User: The target is a hydrogenase maturation protease from Metallosphaera, and the binder is a 73-residue minibinder.
Target: MRLIGVGNELHGDEGGRIVEDFGGLFIGPNLDAMDELMRDEDEVIVVDSAKSVRFLVLGLEEIYPGVLSYSELEEYLMRARMRGVKAKVTIVAFSRGHEGEARCFLTCLLSRRST
Starting binder: MRLRELRREAAESLAASLGEEPPTSFSDGSDSKGYQRAYRKLLKAMRSAMTNSSEESVEEVYRASRAVIRALR

The predicted pose of the binder on its target:
């Protein structure tokens, strides 16, 4: 399982940086690295800020326009869905003030694996 | 930060969110009770997963999140 944080630093959007507290990698807006980072992984968790929602956990099939703050990530994920990806991709989206919910979910994922 | 400290902080944050009153902007009638109810169930599913983290409890969080998406409509 790999944790990847994404965000457009030019808009001050660094919500995805929380993955660093869990041993994940914050790549900012650099989506060029995504294909390599997902290769040979069973599960990939992508963390980004959200628009107009507090906190959600989405599968790749539930991604829709306007849910994430970083629209290029939405486009990448929708193309990845069409292309087909071997990894199970889960998207964690949260707005300002709801970071705790995202941290709670990441903690649950890591604890699940330790048993 | 170690995983145990992250776990404690996450639990404290979740407890605060479960005790939180709806934001004032939502209490002015702009937010549906359906959405509020679905979101509270999502938080309760996460609390359960924190207590007994398993493939099933994590999947329940995912299902509760899909219910929130439906309630936004």
């Amino acid at each position: 399982m790999r944790l990847i944080g994404v965000g457009n630093e030019l808009h001050g959007d660094e919500g995805g940086r929380i993955v660093e507290d869990f041993g994940g990698l914050f790549i900012g807006p650099n989506l060029d690295a995504m294909d390599e980072l997902m290769r040979d992984e069973d599960e990939v968790i992508v963390v980004d800020s959200a628009k107009s929602v507090r906190f959600l956990v989405l599968g790749l099939e539930e991604i829709y326009p306007g849910v994430l703050s970083y629209s290029e990530l939405e486009e990448y994920l929708m193309r990845a869905r069409m292309r087909g990806v071997k990894a199970k991709v889960t998207i964690v989206a949260f707005s300002r003030g709801h970071e705790g919910e995202a941290r709670c979910f990441l903690t649950c994922l890591l604890s699940r694996r330790s048993t | 930060m170690r995983l145990r400290e992250l776990r404690r902080e996450a639990a404290e944050s979740l407890a605060a969110s479960l005790g939180e009153e709806p934001p004032t902007s939502f209490s002015d009638g702009s937010d549906s009770k359906g959405y509020q109810r679905a979101y509270r169930k999502l938080l309760k599913a996460m609390r359960s997963a924190m207590t007994n983290s398993s493939e099933e409890s994590v999947e329940e969080v995912y299902r509760a999140s899909r219910a929130v998406i439906r309630a936004l409509r």
The structures are modelled, and every effect was judged computationally from interface scores, not by experiment.

First candidate: A49E/E59P/I69L. In the binder, Ala49 in helix 2 packs against target Cys108. In helix 3, Glu59 only grazes target Lys88, while Ile69 sits against target Leu56, Leu58 and Glu62. Is A49E/E59P/I69L an upgrade?

Model: No, a large downgrade by prediction, so the starting design remains the baseline. The modelled complex no longer settles into a trustworthy arrangement, so there are no new contacts to read. One plausible cause is the proline, which tends to break a helix, but the three replacements can't be separated here.

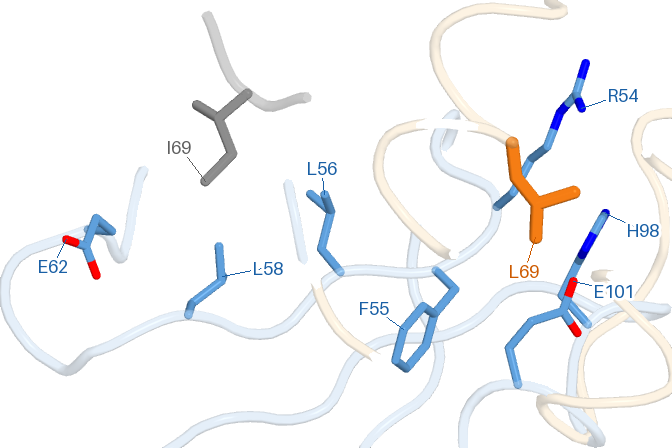
I69L on the binder, laid onto the earlier design's pose, near target Leu56, Leu58 and Glu62; old side chain gray, new one orange, target residues blue. Throughout, dashed lines are the polar contacts of just the one model drawn; some don't hold up in repeat predictions, and the text doesn't count them.

User: Next is E59Q/V61A/S65G, all in helix 3. Binder Glu59 is at the edge by target Lys88, Val61 packs on target Phe105, and the Ser65 side chain hydrogen-bonds to the backbone of target Val57. Is this variant worse at binding than the baseline?

Model: Yes, far worse by prediction, and the baseline stands. Again the model gives no dependable placement. Alanine offers Phe105 less greasy surface than valine, and glycine has no side chain to hydrogen-bond with Val57, so lost contact is a reasonable inference, though not one that singles out a replacement.

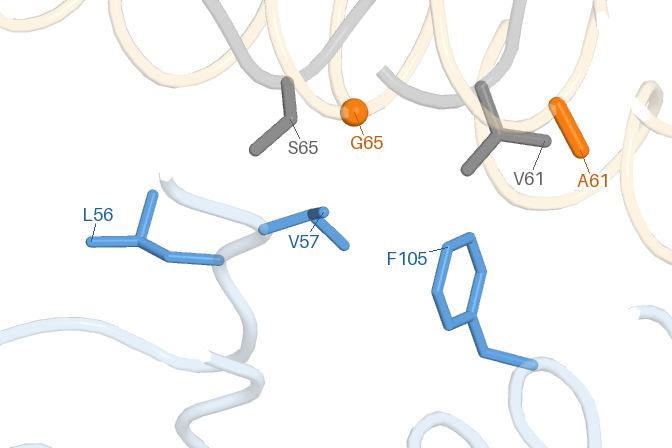
V61A and S65G on the binder, with target Leu56, Val57 and Phe105.

User: Please excuse the basic question, but what does Y39V/Y62M/S65N do to affinity for the target? Binder Tyr39, in helix 2, packs on target Arg54 and Phe55 and hydrogen-bonds to target Glu101. Tyr62, in helix 3, covers target Val57, Leu58 and Gly59 and hydrogen-bonds to the Gly59 backbone. Ser65 is the residue bonded to the Val57 backbone.

Model: It reduces it sharply, according to the predictions, so the baseline is unchanged. The binding pose becomes unreliable, and the contacts don't show which replacement is responsible. What can be said is that valine and methionine can't replace the hydrogen bonds of the two tyrosine side chains.

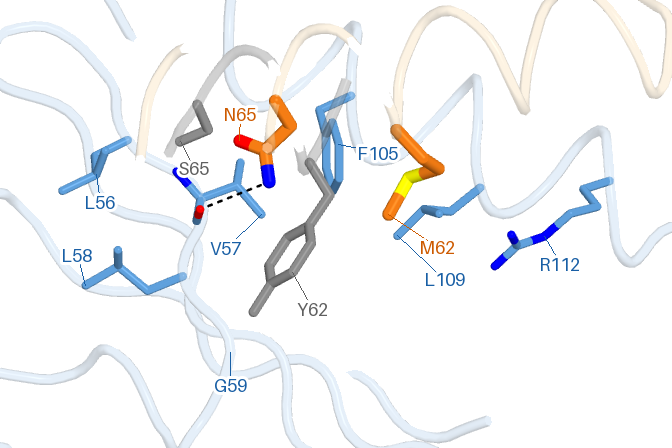
Y62M and S65N on the binder, with target Val57, Leu58, Gly59 and Phe105 among the residues drawn.

User: Then S25R/M50L/Y62K. Binder Ser25 is in a loop with no lasting target contact. Met50, in helix 2, packs on target Cys104, Thr107 and Cys108, and Tyr62 is the helix 3 residue over Val57 to Gly59. Is this something I'd regret ordering, binding-wise?

Model: No, binding is predicted to improve, and this candidate becomes the baseline. Leu50 keeps all three of methionine's contacts. Lys62 gives up the tyrosine's contacts for a hydrogen bond to target Thr90, despite sitting near the like-charged Lys88. Arg25 still touches nothing steadily. Elsewhere, binder Pro23 now packs on target Arg54, while Leu6 loses target Asp21. The gain belongs to the trio; a greasy side chain at 50 evidently suits this patch either way.

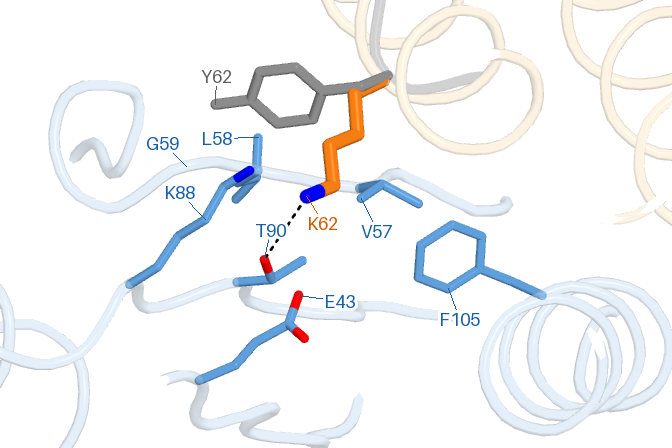
Y62K on the binder, near target Val57, Lys88 and Thr90.

User: Does F26W/L42Q/S65I undermine what the baseline already does well against the target? Binder Phe26, in the loop, packs on target Arg54; Leu42, in helix 2, packs on target Phe55; and Ser65 holds the Val57 backbone.

Model: Yes, it undermines it badly in the predictions, and the baseline is kept. No reliable pose survives. Glutamine is a polar partner for the greasy Phe55, and isoleucine can't make serine's side-chain hydrogen bond, so either could contribute.

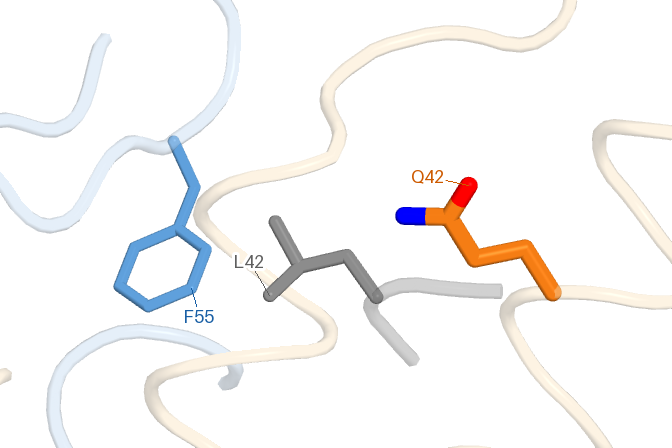
L42Q on the binder, laid onto the earlier design's pose, facing target Phe55.

User: Is S17A/Y39E/M46I an upgrade? Binder Ser17, in helix 1, and Tyr39, in helix 2, both hydrogen-bond to target Glu101, and Tyr39 also packs on Arg54 and Phe55. Met46, in helix 2, reaches target Phe55, Glu101, Cys104 and Phe105.

Model: No, it's a severe downgrade as modelled, and the baseline holds. The complex loses its defined placement. Alanine can't hydrogen-bond through its side chain, and a glutamate at 39 would bring negative charge towards the target's own Glu101. That is a likely strain, but not an isolated one.

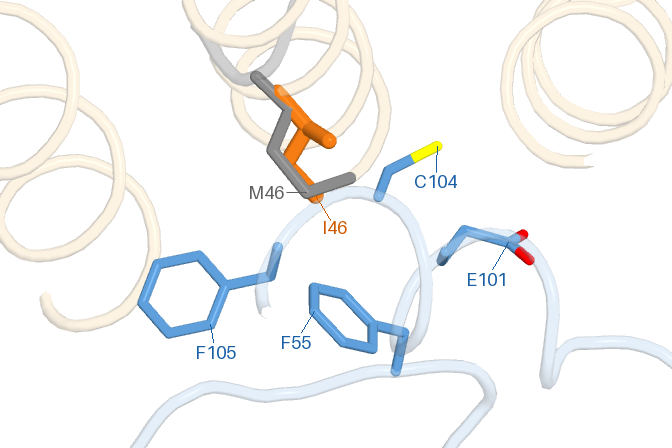
M46I on the binder, with target Phe55, Glu101, Cys104 and Phe105.

User: Now Y35A/L42P/L72Y. Binder Tyr35 and Leu42, both in helix 2, pack on target Arg54 and Phe55 respectively. Leu72, near the end of helix 3, lightly meets target Val53 and Tyr64. Is this variant worse at binding than the baseline?

Model: Yes, much worse by prediction; the baseline doesn't move. The computed pose can't be relied on. Proline within helix 2 is the plainest suspect, since it disfavors the helix that presents several contact residues, but Y35A also strips away an aromatic ring.

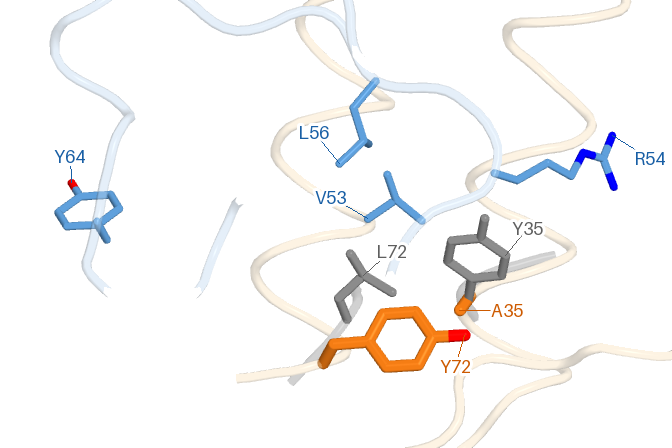
Y35A and L72Y on the binder, with target Val53, Arg54, Leu56 and Tyr64.

User: Please excuse another basic question, but what does L43M/M46I/R66K do to affinity? Binder Leu43 packs on target Glu101, Met46 spans Phe55, Glu101, Cys104 and Phe105, and Arg66, in helix 3, forms a salt bridge with target Glu62.

Model: It's predicted to reduce it, plainly though not drastically, so the baseline stays. Here the pose is clear. Met43 still packs on Glu101 and Lys66 keeps the salt bridge, but Ile46 loses Glu101. Binder Leu3, Ala10 and Leu14 gain contacts with target Ser111, Arg103 and Glu101, while Asp28 loses Ser52, Tyr35 loses Arg54, and Lys62 loses its bond to Thr90. The scattered losses may outweigh the gains; no single replacement can be blamed.

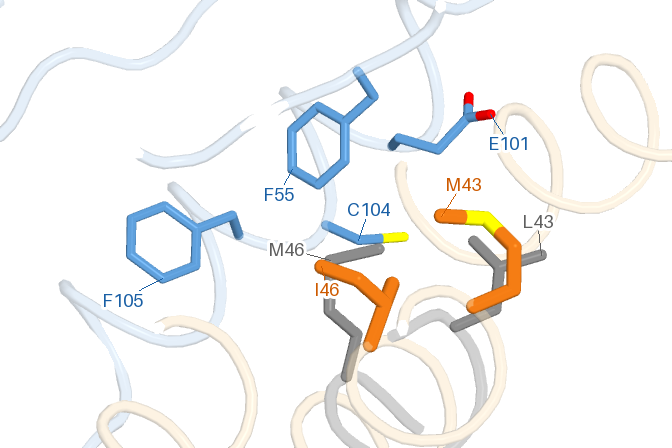
L43M and M46I on the binder, with target Phe55, Glu101, Cys104 and Phe105.

User: How about P23D/E55D/I69L? Binder Pro23, in the loop, packs on target Arg54. Glu55, at the start of helix 3, hardly meets target Arg112 and Arg113 in the baseline, and Ile69 packs on target Leu56 and Leu58. Would I regret ordering it, binding-wise?

Model: No, the predictions show improved binding, and this is the new baseline. Asp55 now makes a salt bridge with Arg112, a natural match of opposite charges. Leu69 turns to target Tyr64 instead of Leu56 and Leu58, Asp23 has no steady contact, and binder Asp28 loses Ser52. The salt bridge is the clearest gain, but it arrives with two other replacements.

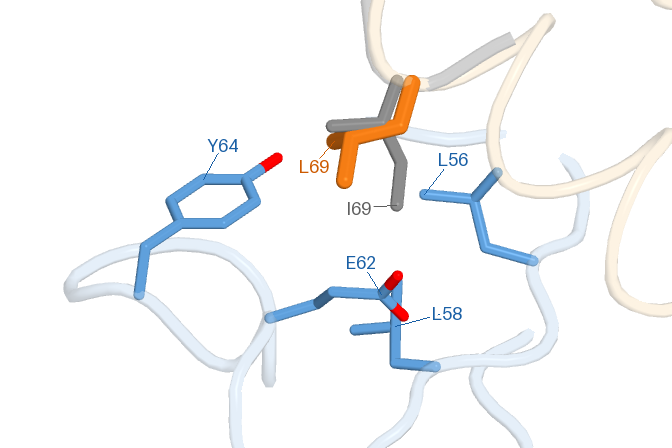
I69L on the binder, with target Leu56, Leu58, Glu62 and Tyr64.

User: Does L6K/Y39V/S65N undermine what the baseline does well? Binder Leu6, in helix 1, packs on target Phe22. Tyr39 contacts Arg54, Phe55 and Glu101, and Ser65 is still bonded to the Val57 backbone.

Model: Yes, heavily, on the computed evidence, and the baseline remains. The pose is lost once more. Y39V and S65N also appeared together in the third candidate, with a similar result, but neither has been tested alone. The contacts don't explain the failure.

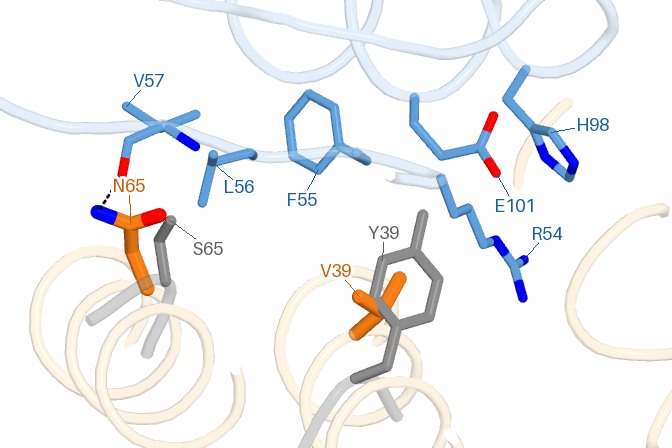
Y39V and S65N on the binder, with target Arg54, Phe55, Val57 and Glu101 among the residues drawn.

User: Is R25D/S53P/D55E an upgrade? Binder Arg25 has no steady contact. Ser53, in the loop before helix 3, bonds through its side chain to the backbones of target Cys108 and Arg112, pairs backbone to backbone with Arg113, and packs on Ser111. Asp55 has the salt bridge with Arg112.

Model: No, more of a sidegrade: predicted binding is about the same, so the baseline is retained. Pro53 loses the hydrogen bonds but packs on Ser111 and Arg112. Glu55 keeps the salt bridge and also packs on Arg112, while Asp25 touches nothing steadily. Binder Val58 gains Cys108 and Lys62 loses Thr90. Keeping an acid at 55 probably helps limit the damage.

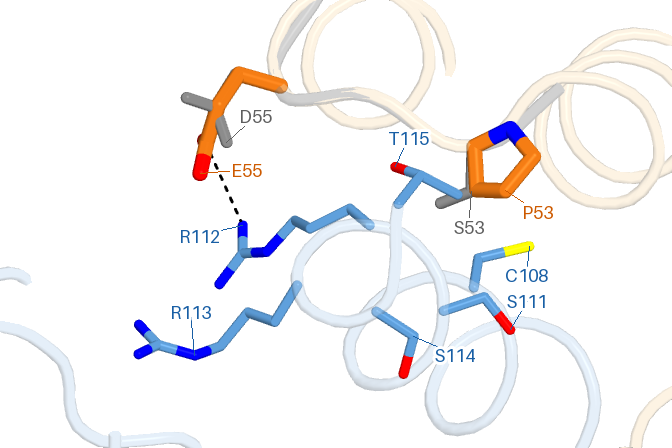
S53P and D55E on the binder, with target Cys108, Ser111, Arg112 and Arg113 among the residues drawn.

User: Next, R2Y/Y35W/L50H. Binder Arg2, in helix 1, only brushes target Asp21; Tyr35 packs on target Arg54; Leu50 packs on target Thr107 and Cys108. Is the variant worse at binding than the baseline?

Model: Yes, it's predicted to be worse, and the baseline carries on. Tyr2 now packs on Asp21, Trp35 keeps Arg54, and binder Lys62 picks up packing on Val57 and Thr90. His50, however, contacts only Cys104. Histidine is more polar than leucine, which may suit this patch poorly, though the trial doesn't isolate it.

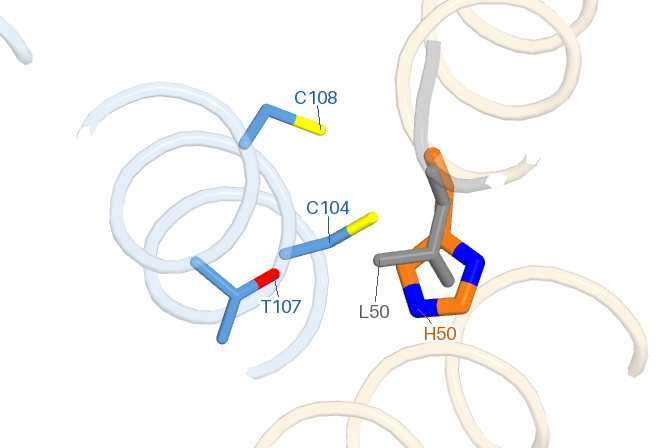
L50H on the binder, with target Cys104, Thr107 and Cys108.

User: What does L6K/L14I/V61I do to affinity for the target? Binder Leu6 packs on target Phe22, Leu14, also in helix 1, on target Cys104, and Val61 on target Phe105.

Model: It raises it, by prediction, and becomes the new baseline. Lys6 still packs on Phe22, and now also packs on Asp21 and hydrogen-bonds to its backbone. Ile14 adds Glu101 to Cys104, and Ile61 adds Cys108 to Phe105. The one loss is binder Ser53's bond to the Arg112 backbone. A positive side chain near the acidic Asp21 is a sensible fit, but the credit is shared.

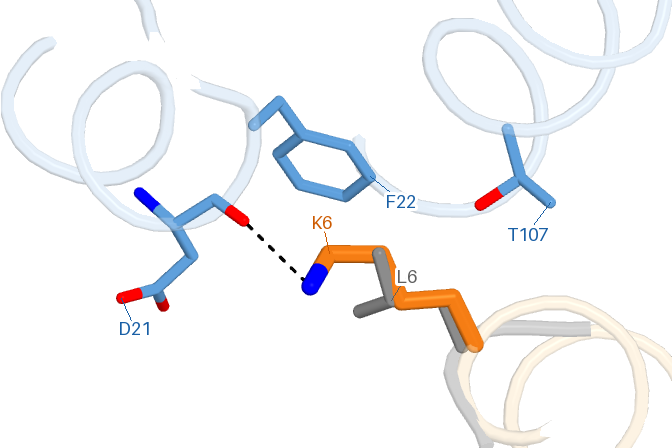
L6K on the binder, with target Asp21, Phe22 and Thr107.

User: Would I regret ordering I14T/Y39R/V68L, binding-wise? Binder Ile14 packs on target Glu101 and Cys104. Tyr39 has its contacts with Arg54, Phe55 and Glu101, and Val68, in helix 3, packs on target Leu56.

Model: Probably; binding is predicted to get worse, so the baseline stays put. Thr14 scarcely reaches Cys104. Arg39 forms a salt bridge with Glu101 but crowds the like-charged Arg54 and drops Phe55. Leu68 keeps Leu56. Binder Ser13 and Ser17 gain contacts with Gly100 and Glu101, while Leu3 and Arg7 lose Leu110 and Thr107. The smaller, more polar threonine and the charge clash are both plausible costs.

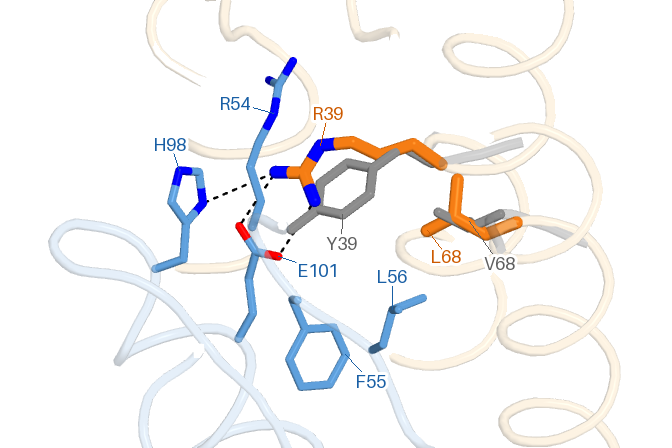
Y39R and V68L on the binder, with target Arg54, Phe55, Leu56 and Glu101 among the residues drawn.

User: And K6E/S53M/K62W? Binder Lys6 holds target Asp21 and Phe22. Ser53 bonds to the Cys108 backbone, pairs with Arg113 through the backbone, and packs on Cys108 and Ser111. Lys62 sits near target Lys88. Does this undermine what the baseline already does well?

Model: Yes, seriously so in the predictions, and the baseline is kept, even though the pose stays readable. Glu6 finds a salt bridge with target Arg103 and keeps Phe22, but loses Asp21, where two negative charges would be unwelcome. Met53 retains only Ser111. Trp62 packs on Val57, Lys88 and Thr90. Binder Tyr39, Val58 and Leu69 gain contacts with Glu101, Cys108 and Leu58; Leu3, Arg7 and Met46 lose Leu110, Thr107 and Phe105. More contact at 62 doesn't rescue the set.

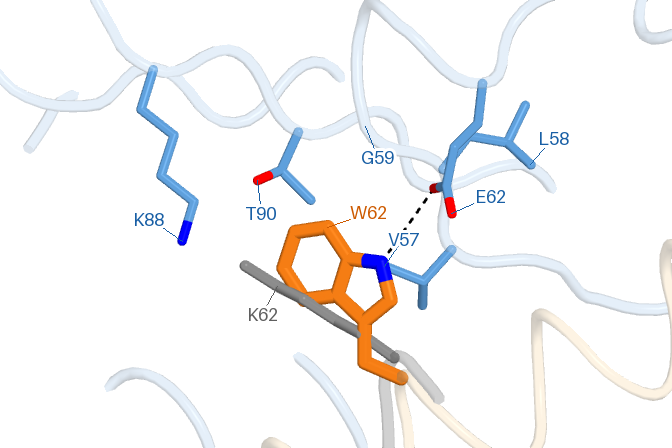
K62W on the binder, with target Val57, Lys88 and Thr90 among the residues drawn.

User: Is Y39F/L43E/I61V an upgrade? Binder Tyr39 hydrogen-bonds to target Glu101 and packs on Arg54 and Phe55, Leu43 packs on Glu101, and Ile61 packs on target Phe105 and Cys108.

Model: No, a steep downgrade by prediction, and the baseline is unaltered. No confident arrangement remains. Glu43 would put a negative charge against Glu101, the most obvious conflict, although phenylalanine also gives up tyrosine's hydrogen bond.

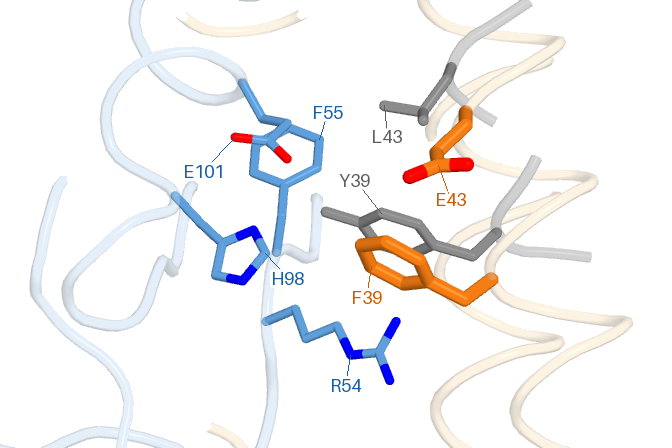
Y39F and L43E on the binder, with target Arg54, Phe55, His98 and Glu101.

User: Now S27G/Y39V/S65N, which brings back the Y39V and S65N pair. Binder Ser27, in the loop, has no steady contact; Tyr39 and Ser65 have the contacts already described. Is this variant worse than the baseline?

Model: No, it's predicted to be better, and it takes over as the baseline. Asn65 hydrogen-bonds to the backbones of target Phe55 and Val57 and packs on Phe55, Leu56 and Val57. Val39 keeps only Arg54, and Gly27 touches nothing steadily. Binder Arg7 swaps packing on Thr107 for a hydrogen bond to Ser111, and Asp23 gains His98, while Tyr35 and Leu42 lose Arg54 and Phe55. Asparagine's larger polar side chain probably helps at 65. Why the pair works here and not in two earlier backgrounds, the contacts don't say.

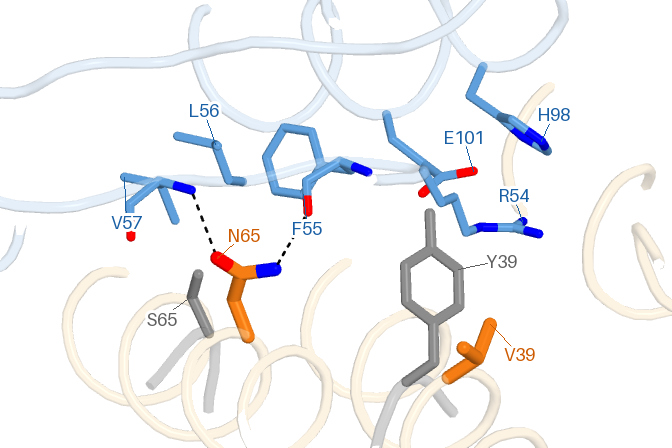
Y39V and S65N on the binder, with target Arg54, Phe55, Val57 and Glu101 among the residues drawn.

User: What does E9V/S32T/S54T do to affinity? Binder Glu9, in helix 1, and Ser32, in helix 2, have no steady contact, and Ser54, in the loop, barely meets target Arg112 and Arg113.

Model: It leaves it about the same, by prediction, so the baseline stays. Val9 and Thr32 still touch nothing steadily, and Thr54 merely adds a faint touch on Thr115. Binder Leu3 shifts from Leu110 to Ser111, Asp23 trades packing on His98 for a salt bridge with Arg54, Phe26 gains His98, and Leu50 loses Thr107. Replacements away from the main contacts plausibly have little to change.

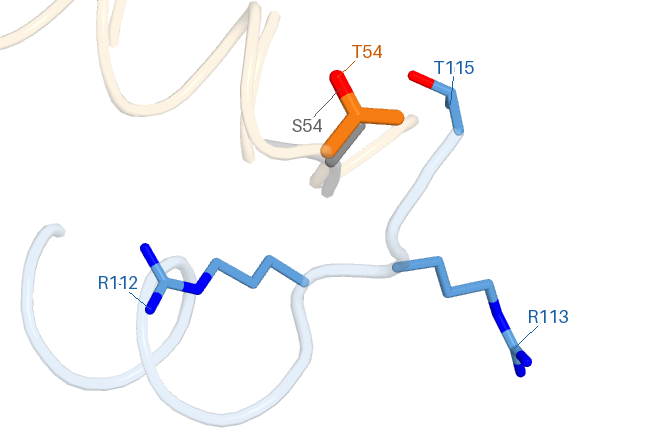
S54T on the binder, with target Arg112, Arg113 and Thr115.

User: Which design is best overall, then?

Model: The S27G/Y39V/S65N candidate, which carries all the replacements accepted before it. It is predicted to bind far better than the starting design.
Final binder: MRLREKRREAAESIAASLGEEPDTRFGDGSDSKGYQRAVRKLLKAMRSALTNSSDESVEEIKRANRAVLRALR

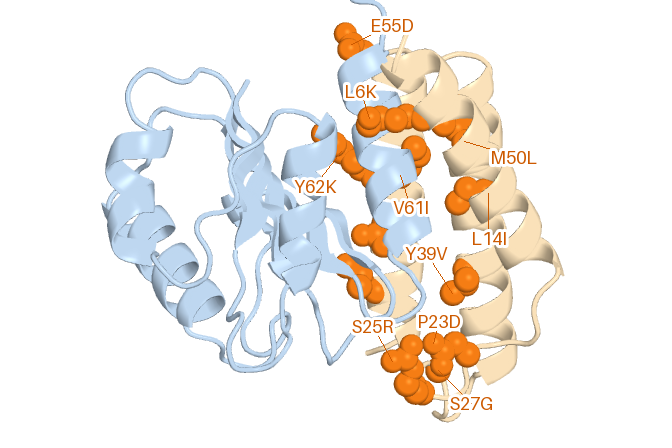
The whole final complex, target pale blue and binder pale orange, with the side chains that differ from the start shown as orange spheres.

User: So what does this target want from a binder?

Model: The predictions favor a greasy core with well-placed polar contacts around it. In binder helix 2, Met46 and Leu50 cover target Phe55, Cys104, Thr107 and Cys108. Position 50 accepts methionine or leucine, while histidine came with a loss. In helix 3, valine or isoleucine at 61 suits Phe105, and alanine appeared only in a failed set.

Around that core, charge should complement the target: lysine at 6 near Asp21, an acid at 55 for Arg112, and arginine or lysine at 66 for Glu62. Position 65 wants a side chain that can hydrogen-bond to the target strand's backbone; serine does this and asparagine reaches further, whereas glycine and isoleucine came with failures. Lysine at 62 is in the best design, though its closeness to Lys88 means its own value is uncertain.

What to avoid, as far as grouped replacements can show, is acid at 39 or 43 near Glu101, acid at 6 near Asp21, polar side chains at 42 or 50, and proline within helices 2 and 3. Position 39 is the least settled: valine is in the best design but also in two that failed, so it should be judged together with its neighbors.